A tyrosine set in a surface loop, just after a methionine and a proline, marks one edge of this site on CheW, a chemotaxis adaptor protein from Mahella. Beside it lie strands rich in valine and isoleucine. Structures and binding outcomes here are all computed from models, with nothing measured.

Target sequence: MAEQFVIFSIGPENYGLDVTMVSSIERILPITRMPYAEDFVIGVMNLRGDIIPVIDMHRRLGMDEIEDTETSRIIIIQYKDYVVGLKVDAVSNVTYFDTDKIQPFDEISSADRNQYFDRVIYDGADMILIPDISRLLNISED

Starting minibinder: SRLERIIKSEENVFRFFAGLNKEEGREMMKVFIEEFKDLFSKLSEEDQEKAYEDMEELIKEYTKN

Here is the predicted structure of the unmutated complex.
């Protein structure tokens, strides 16, 4: 069977999220900084009555920070009982991939970001990294 | 409901704060309430009390003290 992914970029790299966990894709909204937040948390936003923590994906992945641009987006995801916003550089499209193109991520030997990804899709010359949401959000299942 | 959404939001937010002591937890709670007071004001007085009680429980759960 095939799976659909929301494709987004952070720096020069492409990433994918299973579309079934994506609630919405928002333009940058006002984000209120909260004291004592983890370094990768920008703050919280009010999305139509929901107060949602927003993660800075550059900080989470150990990449250089950038200023928001017209293409910056916040991807709202639901994972288990959590609702979280991921601030990314751009969302390009929603793309369908056959399940057999989704492979375990064990071929990259560098970058601290490796710990947050468990699958990869090779799309021609491009590589699309799929995050392990539990590790990305620091949610313990074990 | 508005209360259920706020309670879920409180838990979502508190889990992303590391190693608070009780004083820091209460400071964060004050900032949270002030920044989102319009949302809280739309709750009944009873539901506001429940939201405050939920934050007190989260402080106990997520603080080192």
């Amino acid at each position: 069977m095939a799976e659909q992914f929301v494709i987004f970029s952070i720096g020069p790299e492409n990433y994918g999220l299973d579309v079934t966990m994506v609630s919405s894709i928002e333009r940058i909204l006002p984000i209120t900084r909260m004291p004592y937040a983890e370094d990768f948390v920008i703050g919280v936003m009010n999305l139509r009555g929901d107060i949602i923590p927003v993660i800075d994906m550059h900080r989470r992945l150990g990449m250089d920070e950038i200023e928001d641009t017209e293409t910056s987006r916040i991807i709202i995801i639901q994972y288990k009982d959590y609702v979280v916003g991921l601030k990314v550089d751009a969302v390009s499209n929603v793309t369908y991939f056959d399940t057999d193109k989704i492979q375990p991520f064990d071929e990259i030997s560098s970058a601290d970001r490796n710990q947050y990804f468990d699958r990869v899709i090779y799309d021609g010359a491009d590589m699309i990294l799929i995050p392990d949401i539990s590790r990305l959000l620091n949610i313990s299942e074990d | 409901s508005r209360l259920e959404r706020i309670i879920k939001s409180e838990e979502n937010v508190f889990r992303f704060f590391a190693g608070l002591n009780k004083e820091e937890g209460r400071e964060m709670m004050k900032v949270f309430i002030e920044e989102f007071k319009d949302l809280f004001s739309k709750l009944s007085e009873e539901d506001q009390e429940k939201a405050y009680e939920d934050m007190e429980e989260l402080i106990k759960e997520y603080t080192k003290n």

The binder meets the site mainly through its first two helices. Each candidate is built from the reference, the best design so far, and compared with it. Mutations are always in the binder.

## Positions 5, 13 and 39

What follows from R to N at position 5, V to W at position 13 and L to Y at position 39? The candidate is predicted to bind far more weakly and is dropped. In the reference, R5 forms a salt bridge with target D50, V13 rests on target V44, and L39 lies against target G49 and I51. The mutant cannot be placed reliably. Lost charge pairing or crowding by the new rings could be responsible.

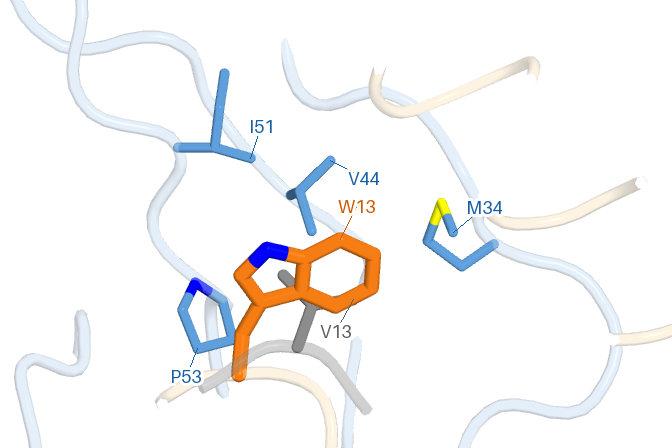
V to W at position 13, with the old side chain gray, the new one orange, and target M34, V44, I51 and P53 blue. Here and below, any dashes link polar atoms that lie close in one sampled model; the text counts only contacts that most of the models share.

## Positions 18 and 39

How about A to V at position 18 with L to V at position 39? Predicted binding is about the same, so the reference stays. Either residue at 18 only grazes target E38. The shorter V39 gives up target I51 and just brushes G49, which suggests that leucine's full reach is dispensable here.

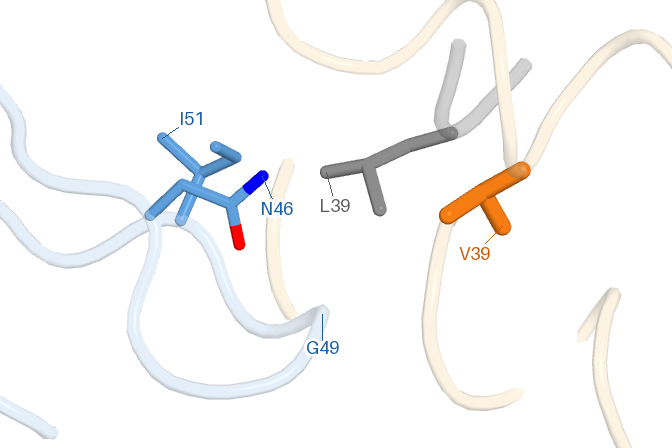
L to V at position 39, beside target N46, G49 and I51.

## Position 32

What does F to L at position 32 do? This candidate is predicted to bind much more tightly and becomes the reference. On the second helix, F32 touches target M34 and I51, whereas L32 keeps only M34. Binder V13 and F17 gain contacts with target I51 and V41, while a few others, including binder F16 with target F40, disappear. A smaller, still hydrophobic side chain may let its neighbors settle better against the target.

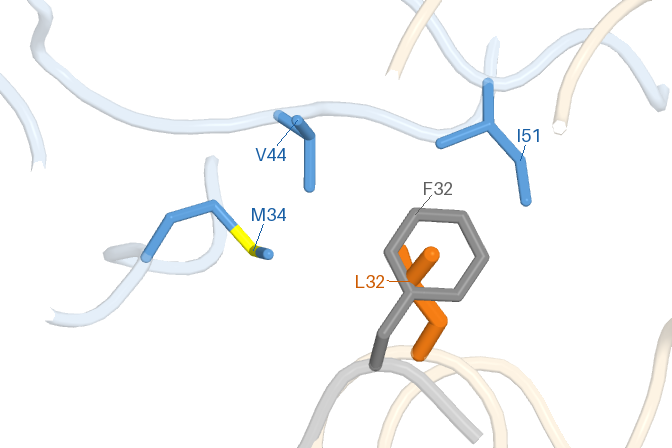
F to L at position 32, among target M34, V44 and I51.

## Positions 16, 32 and 39

What if F to M at position 16 comes with L to G at position 32 and L to A at position 39? Much weaker binding is predicted, and none is kept. The reference sets binder F16 into a hydrophobic patch of target V41, P53, I55 and V84, with L32 on target M34 and L39 on target G49 and I51. No dependable arrangement emerges for the mutant. All three changes remove nonpolar bulk, and glycine may also loosen the helix.

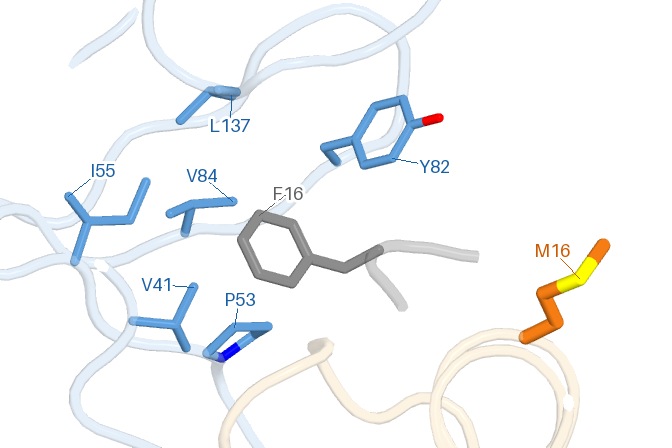
F to M at position 16, laid onto the earlier design's pose, with target V41, P53, I55, Y82, V84 and L137.

## Positions 5 and 35

How do R to Q at position 5 and E to D at position 35 fare? The pair is predicted to bind more tightly and is carried forward. Like the arginine, Q5 hydrogen bonds to the backbone of target R48. It replaces the salt bridge to target D50 with a hydrogen bond and sits against G49 and D50. D35 touches target T32 as E35 did. A neutral amide seems to suit this polar turn, though either mutation could supply the gain.

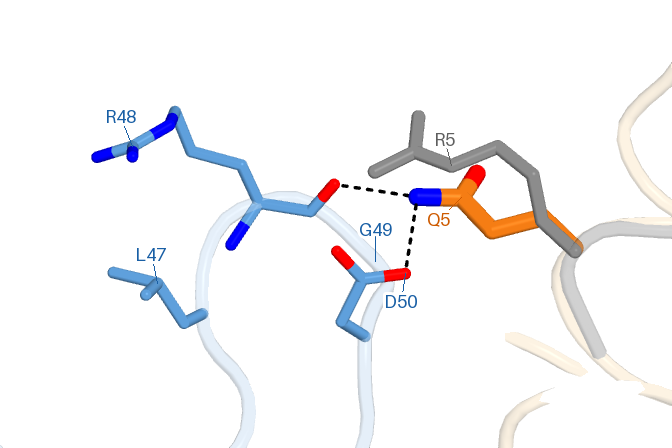
R to Q at position 5, near target L47, R48, G49 and D50.

## Positions 12, 16 and 20

What comes of N to D at position 12, F to L at position 16 and L to M at position 20? The candidate is expected to bind far more weakly, its placement is uncertain, and it is set aside. In the reference, N12 hydrogen bonds to the backbone of target I51 and V83, F16 fills its hydrophobic patch, and L20 skims target Y36. Aspartate lacks asparagine's hydrogen bond donor and leucine covers less surface than phenylalanine, so either could matter.

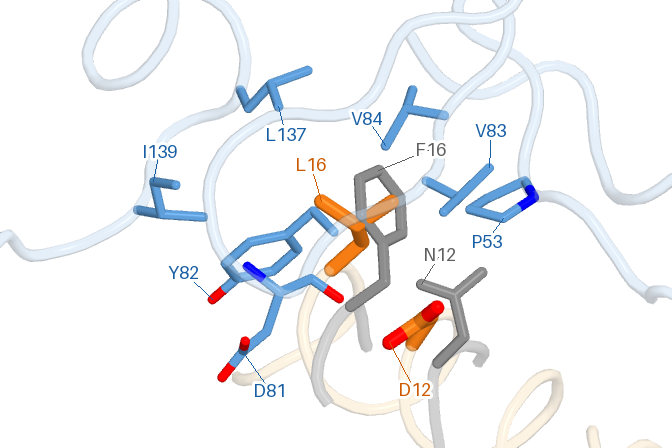
F to L at position 16 and N to D at position 12, with target residues including P53, V83 and V84.

## Position 15

Does R to K at position 15 make a difference? Predicted binding hardly moves, and arginine stays. On the first helix, R15 hydrogen bonds to the backbone of target D81 and leans on Y82. K15 does both and also rests against D81, so in this setting either long, positive side chain appears to serve.

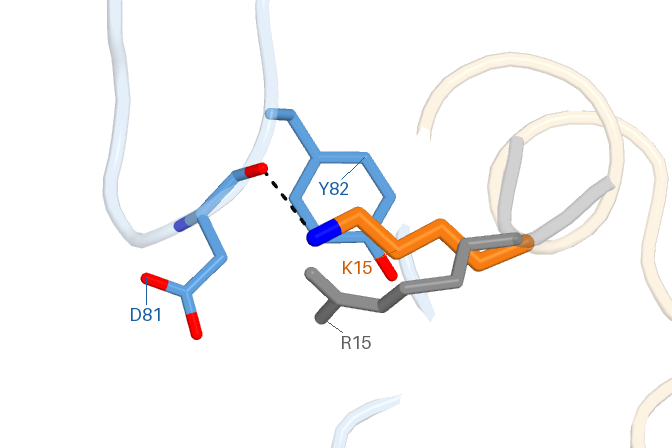
R to K at position 15, next to target D81 and Y82.

## Positions 5, 12 and 31

What happens with Q to Y at position 5, N to F at position 12 and V to H at position 31? Binding is predicted to be much weaker, leaving the reference unchanged. The mutations remove the amides that hydrogen bond to target R48, D50, I51 and V83, and put a polar ring where valine meets target M34 and P35. Any of these could hurt, and the modeled complex is too uncertain to say which.

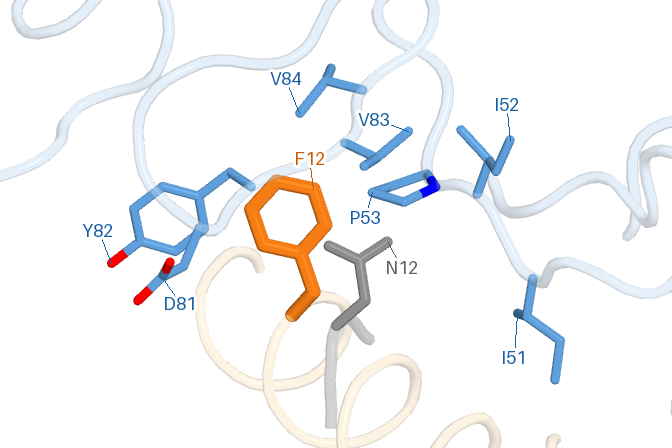
N to F at position 12, with target residues including I51, P53 and V83.

## Position 28

And M to Y at position 28, by itself? This candidate is predicted to bind far more weakly and is not kept. From the second helix, M28 lies on target M34. A rigid ring may be harder to fit among these neighbors than flexible methionine, but there is no trustworthy model of the mutant complex to check.

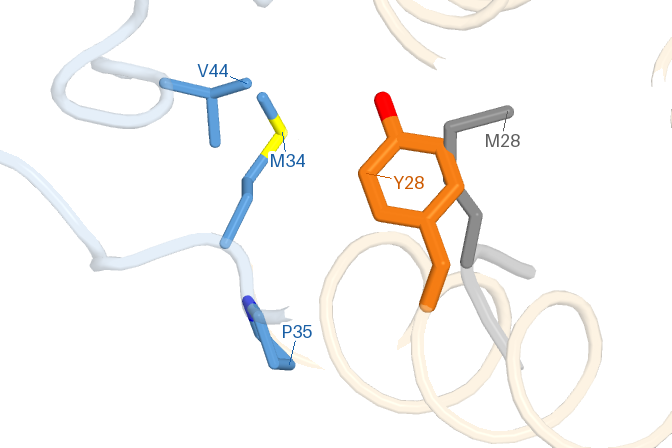
M to Y at position 28, near target M34, P35 and V44.

## Positions 24, 28 and 31

How does M to Y at position 28 fare alongside E to Q at position 24 and V to I at position 31? Tighter binding is predicted, and all three enter the reference. Y28 extends methionine's contact with target M34 to P35 and hydrogen bonds to the P35 backbone. Q24 stays on target Y36, and I31 on M34 and P35. Binder L20 now rests on Y36 too, while L32 leaves M34. Since tyrosine alone fares poorly, it seems to depend on one or both accompanying mutations.

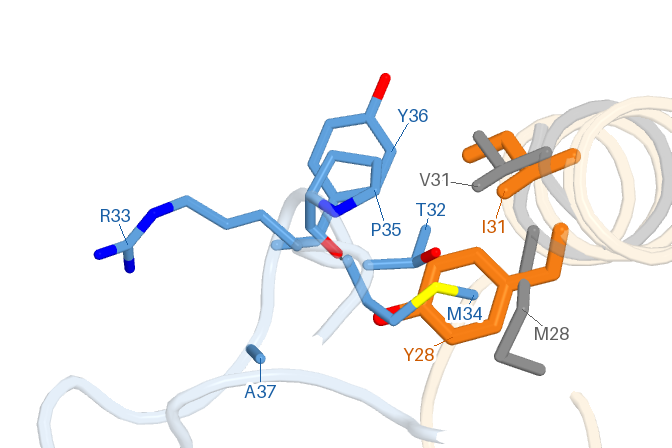
V to I at position 31 and M to Y at position 28, along the target stretch from T32 to A37.

## Positions 13, 15 and 17

Where do V to D at position 13, R to F at position 15 and F to V at position 17 lead? They are predicted to bind much more weakly, with no reliable placement, and are discarded. In the reference, V13 touches target I51, R15 hydrogen bonds to the target D81 backbone, and F17 spans target M34, A37, V41, V44 and P53. A charge against isoleucine, a lost hydrogen bond and a missing ring are all plausible costs.

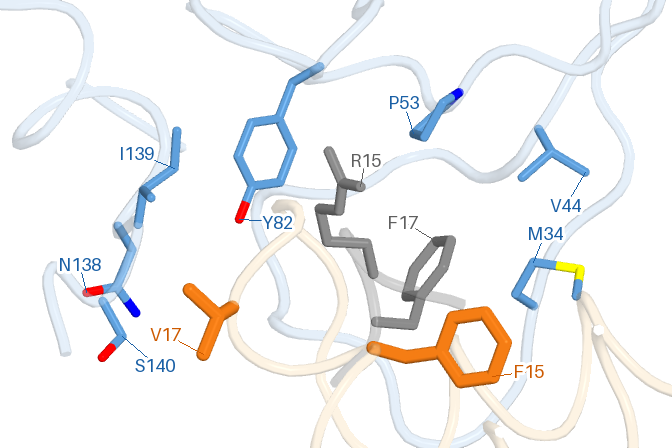
F to V at position 17 and R to F at position 15, laid onto the earlier design's pose, with target residues including M34, V44, P53 and Y82.

## Position 58

What is the effect of L to N at position 58? Predicted binding is essentially unchanged, and leucine is retained. The position is on the third helix, where neither side chain makes lasting contact with the target, which probably explains the tolerance.

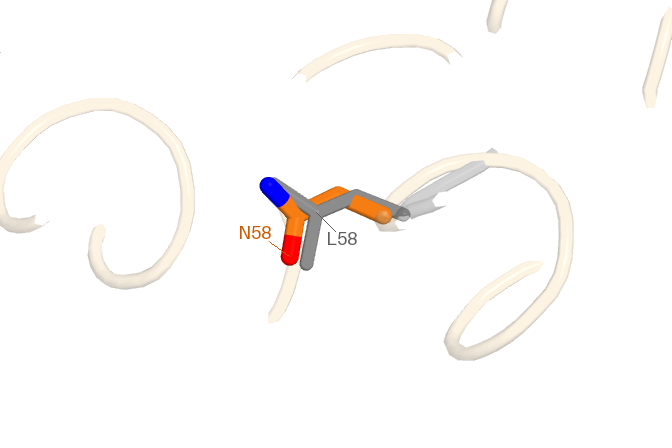
L to N at position 58, with no target residue close enough to draw.

## Position 6

How does the binder take I to L at position 6? It is predicted to bind far more weakly, so isoleucine stays. I6, early in the first helix, has no persistent target contact, and L6 only brushes target I51. Binder R15 loses its hydrogen bond to the target D81 backbone. The helix may shift, but the contacts hardly account for so large a drop.

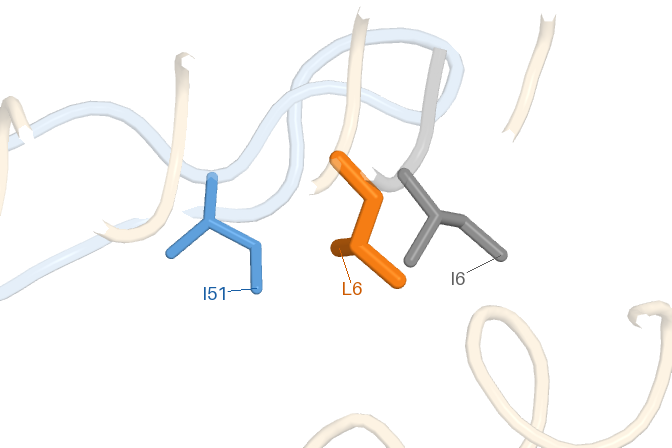
I to L at position 6, near target I51.

## Positions 13 and 32

What about V to A at position 13 together with L to A at position 32? Much weaker binding is expected, and the reference stands. Both original side chains now touch target I51, from different helices. Trimming both could leave a hollow over that hydrophobic residue, although the mutant cannot be positioned well enough to show it.

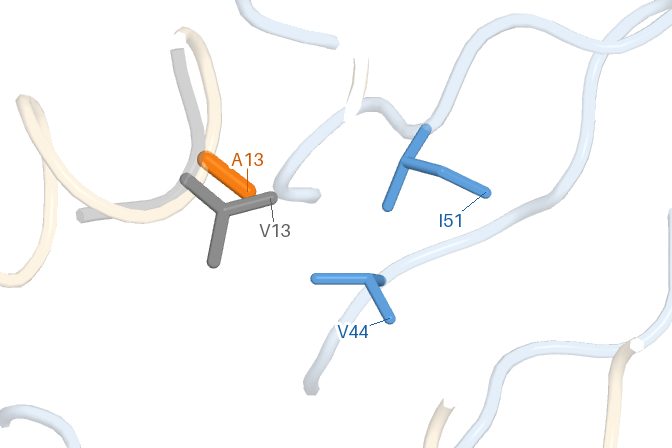
V to A at position 13, with target V44 and I51.

## Position 15 on the current reference

What does R to K at position 15 do now that positions 24, 28 and 31 have changed? This time the candidate is predicted to bind far more weakly, and arginine remains. K15 keeps the contact with target Y82 but trades the hydrogen bond to the D81 backbone for a salt bridge with its side chain. Binder F17 also loses target V44. Lysine was neutral earlier, so its effect seems to depend on the surrounding design, and these small contact changes explain it only partly.

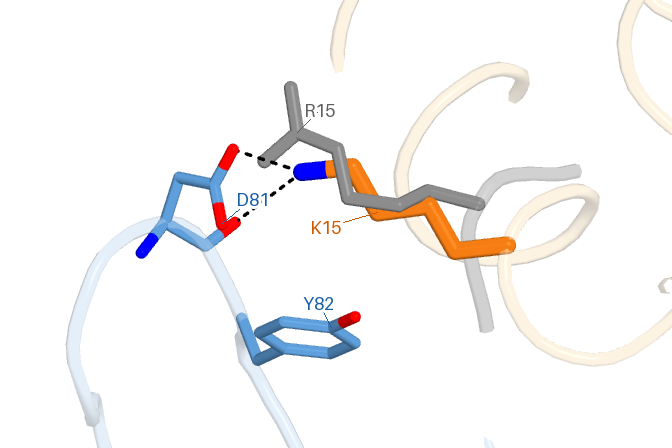
R to K at position 15, beside target D81 and Y82.

## Position 29

How does M to K at position 29 turn out? The prediction is much weaker binding, so methionine is kept. Neither residue holds a contact with the target, yet binder L20 loses target Y36 and binder F36 loses target M45. Methionine may support the binder's own packing, which a charged side chain could disturb.

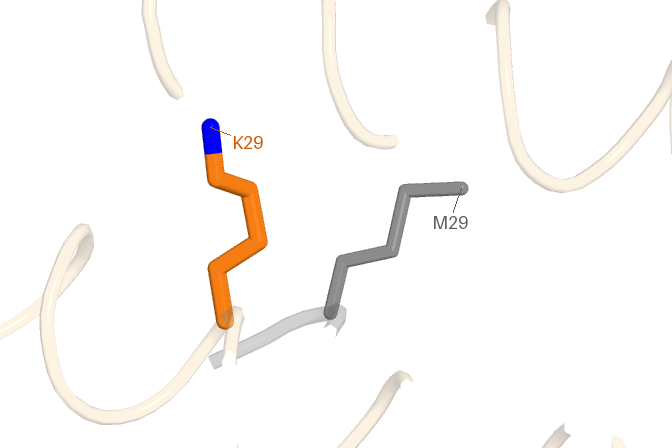
M to K at position 29, with the old binder laid onto the new pose and no target residue close enough to draw.

## What this site asks of a binder

The best design carries Q5, Q24, Y28, I31, L32 and D35. It has a confidently modeled interface and is predicted to bind far more tightly than the starting design.

Final sequence: SRLEQIIKSEENVFRFFAGLNKEQGREYMKILIEDFKDLFSKLSEEDQEKAYEDMEELIKEYTKN

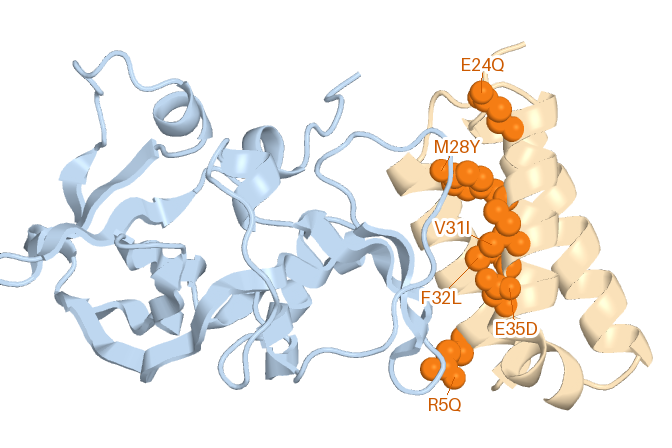
The final complex, with the target pale blue, the binder pale orange and the side chains that differ from the start as orange spheres.

The predictions favor a hydrophobic center, with binder F16 and F17 over target V41, V44, P53 and V84, and binder V13, L32, F36 and L39 around target I51. Leucine does better than phenylalanine at 32, the one gain traced to a single mutation.

Along the edge, they favor keeping hydrogen bonds to the target's backbone: binder Q5 to R48, S9 to I51, N12 to I51 and V83, and R15 to D81. At the target loop from M34 to Y36, the favored set is binder Q24, Y28 and I31 together, with binder L20 and E27 also meeting Y36.

The predictions argue against shrinking several central side chains at once, replacing both edge amides with rings, or introducing Y28 alone. They also favor leaving binder I6 and M29 in place, even though neither steadily touches the target.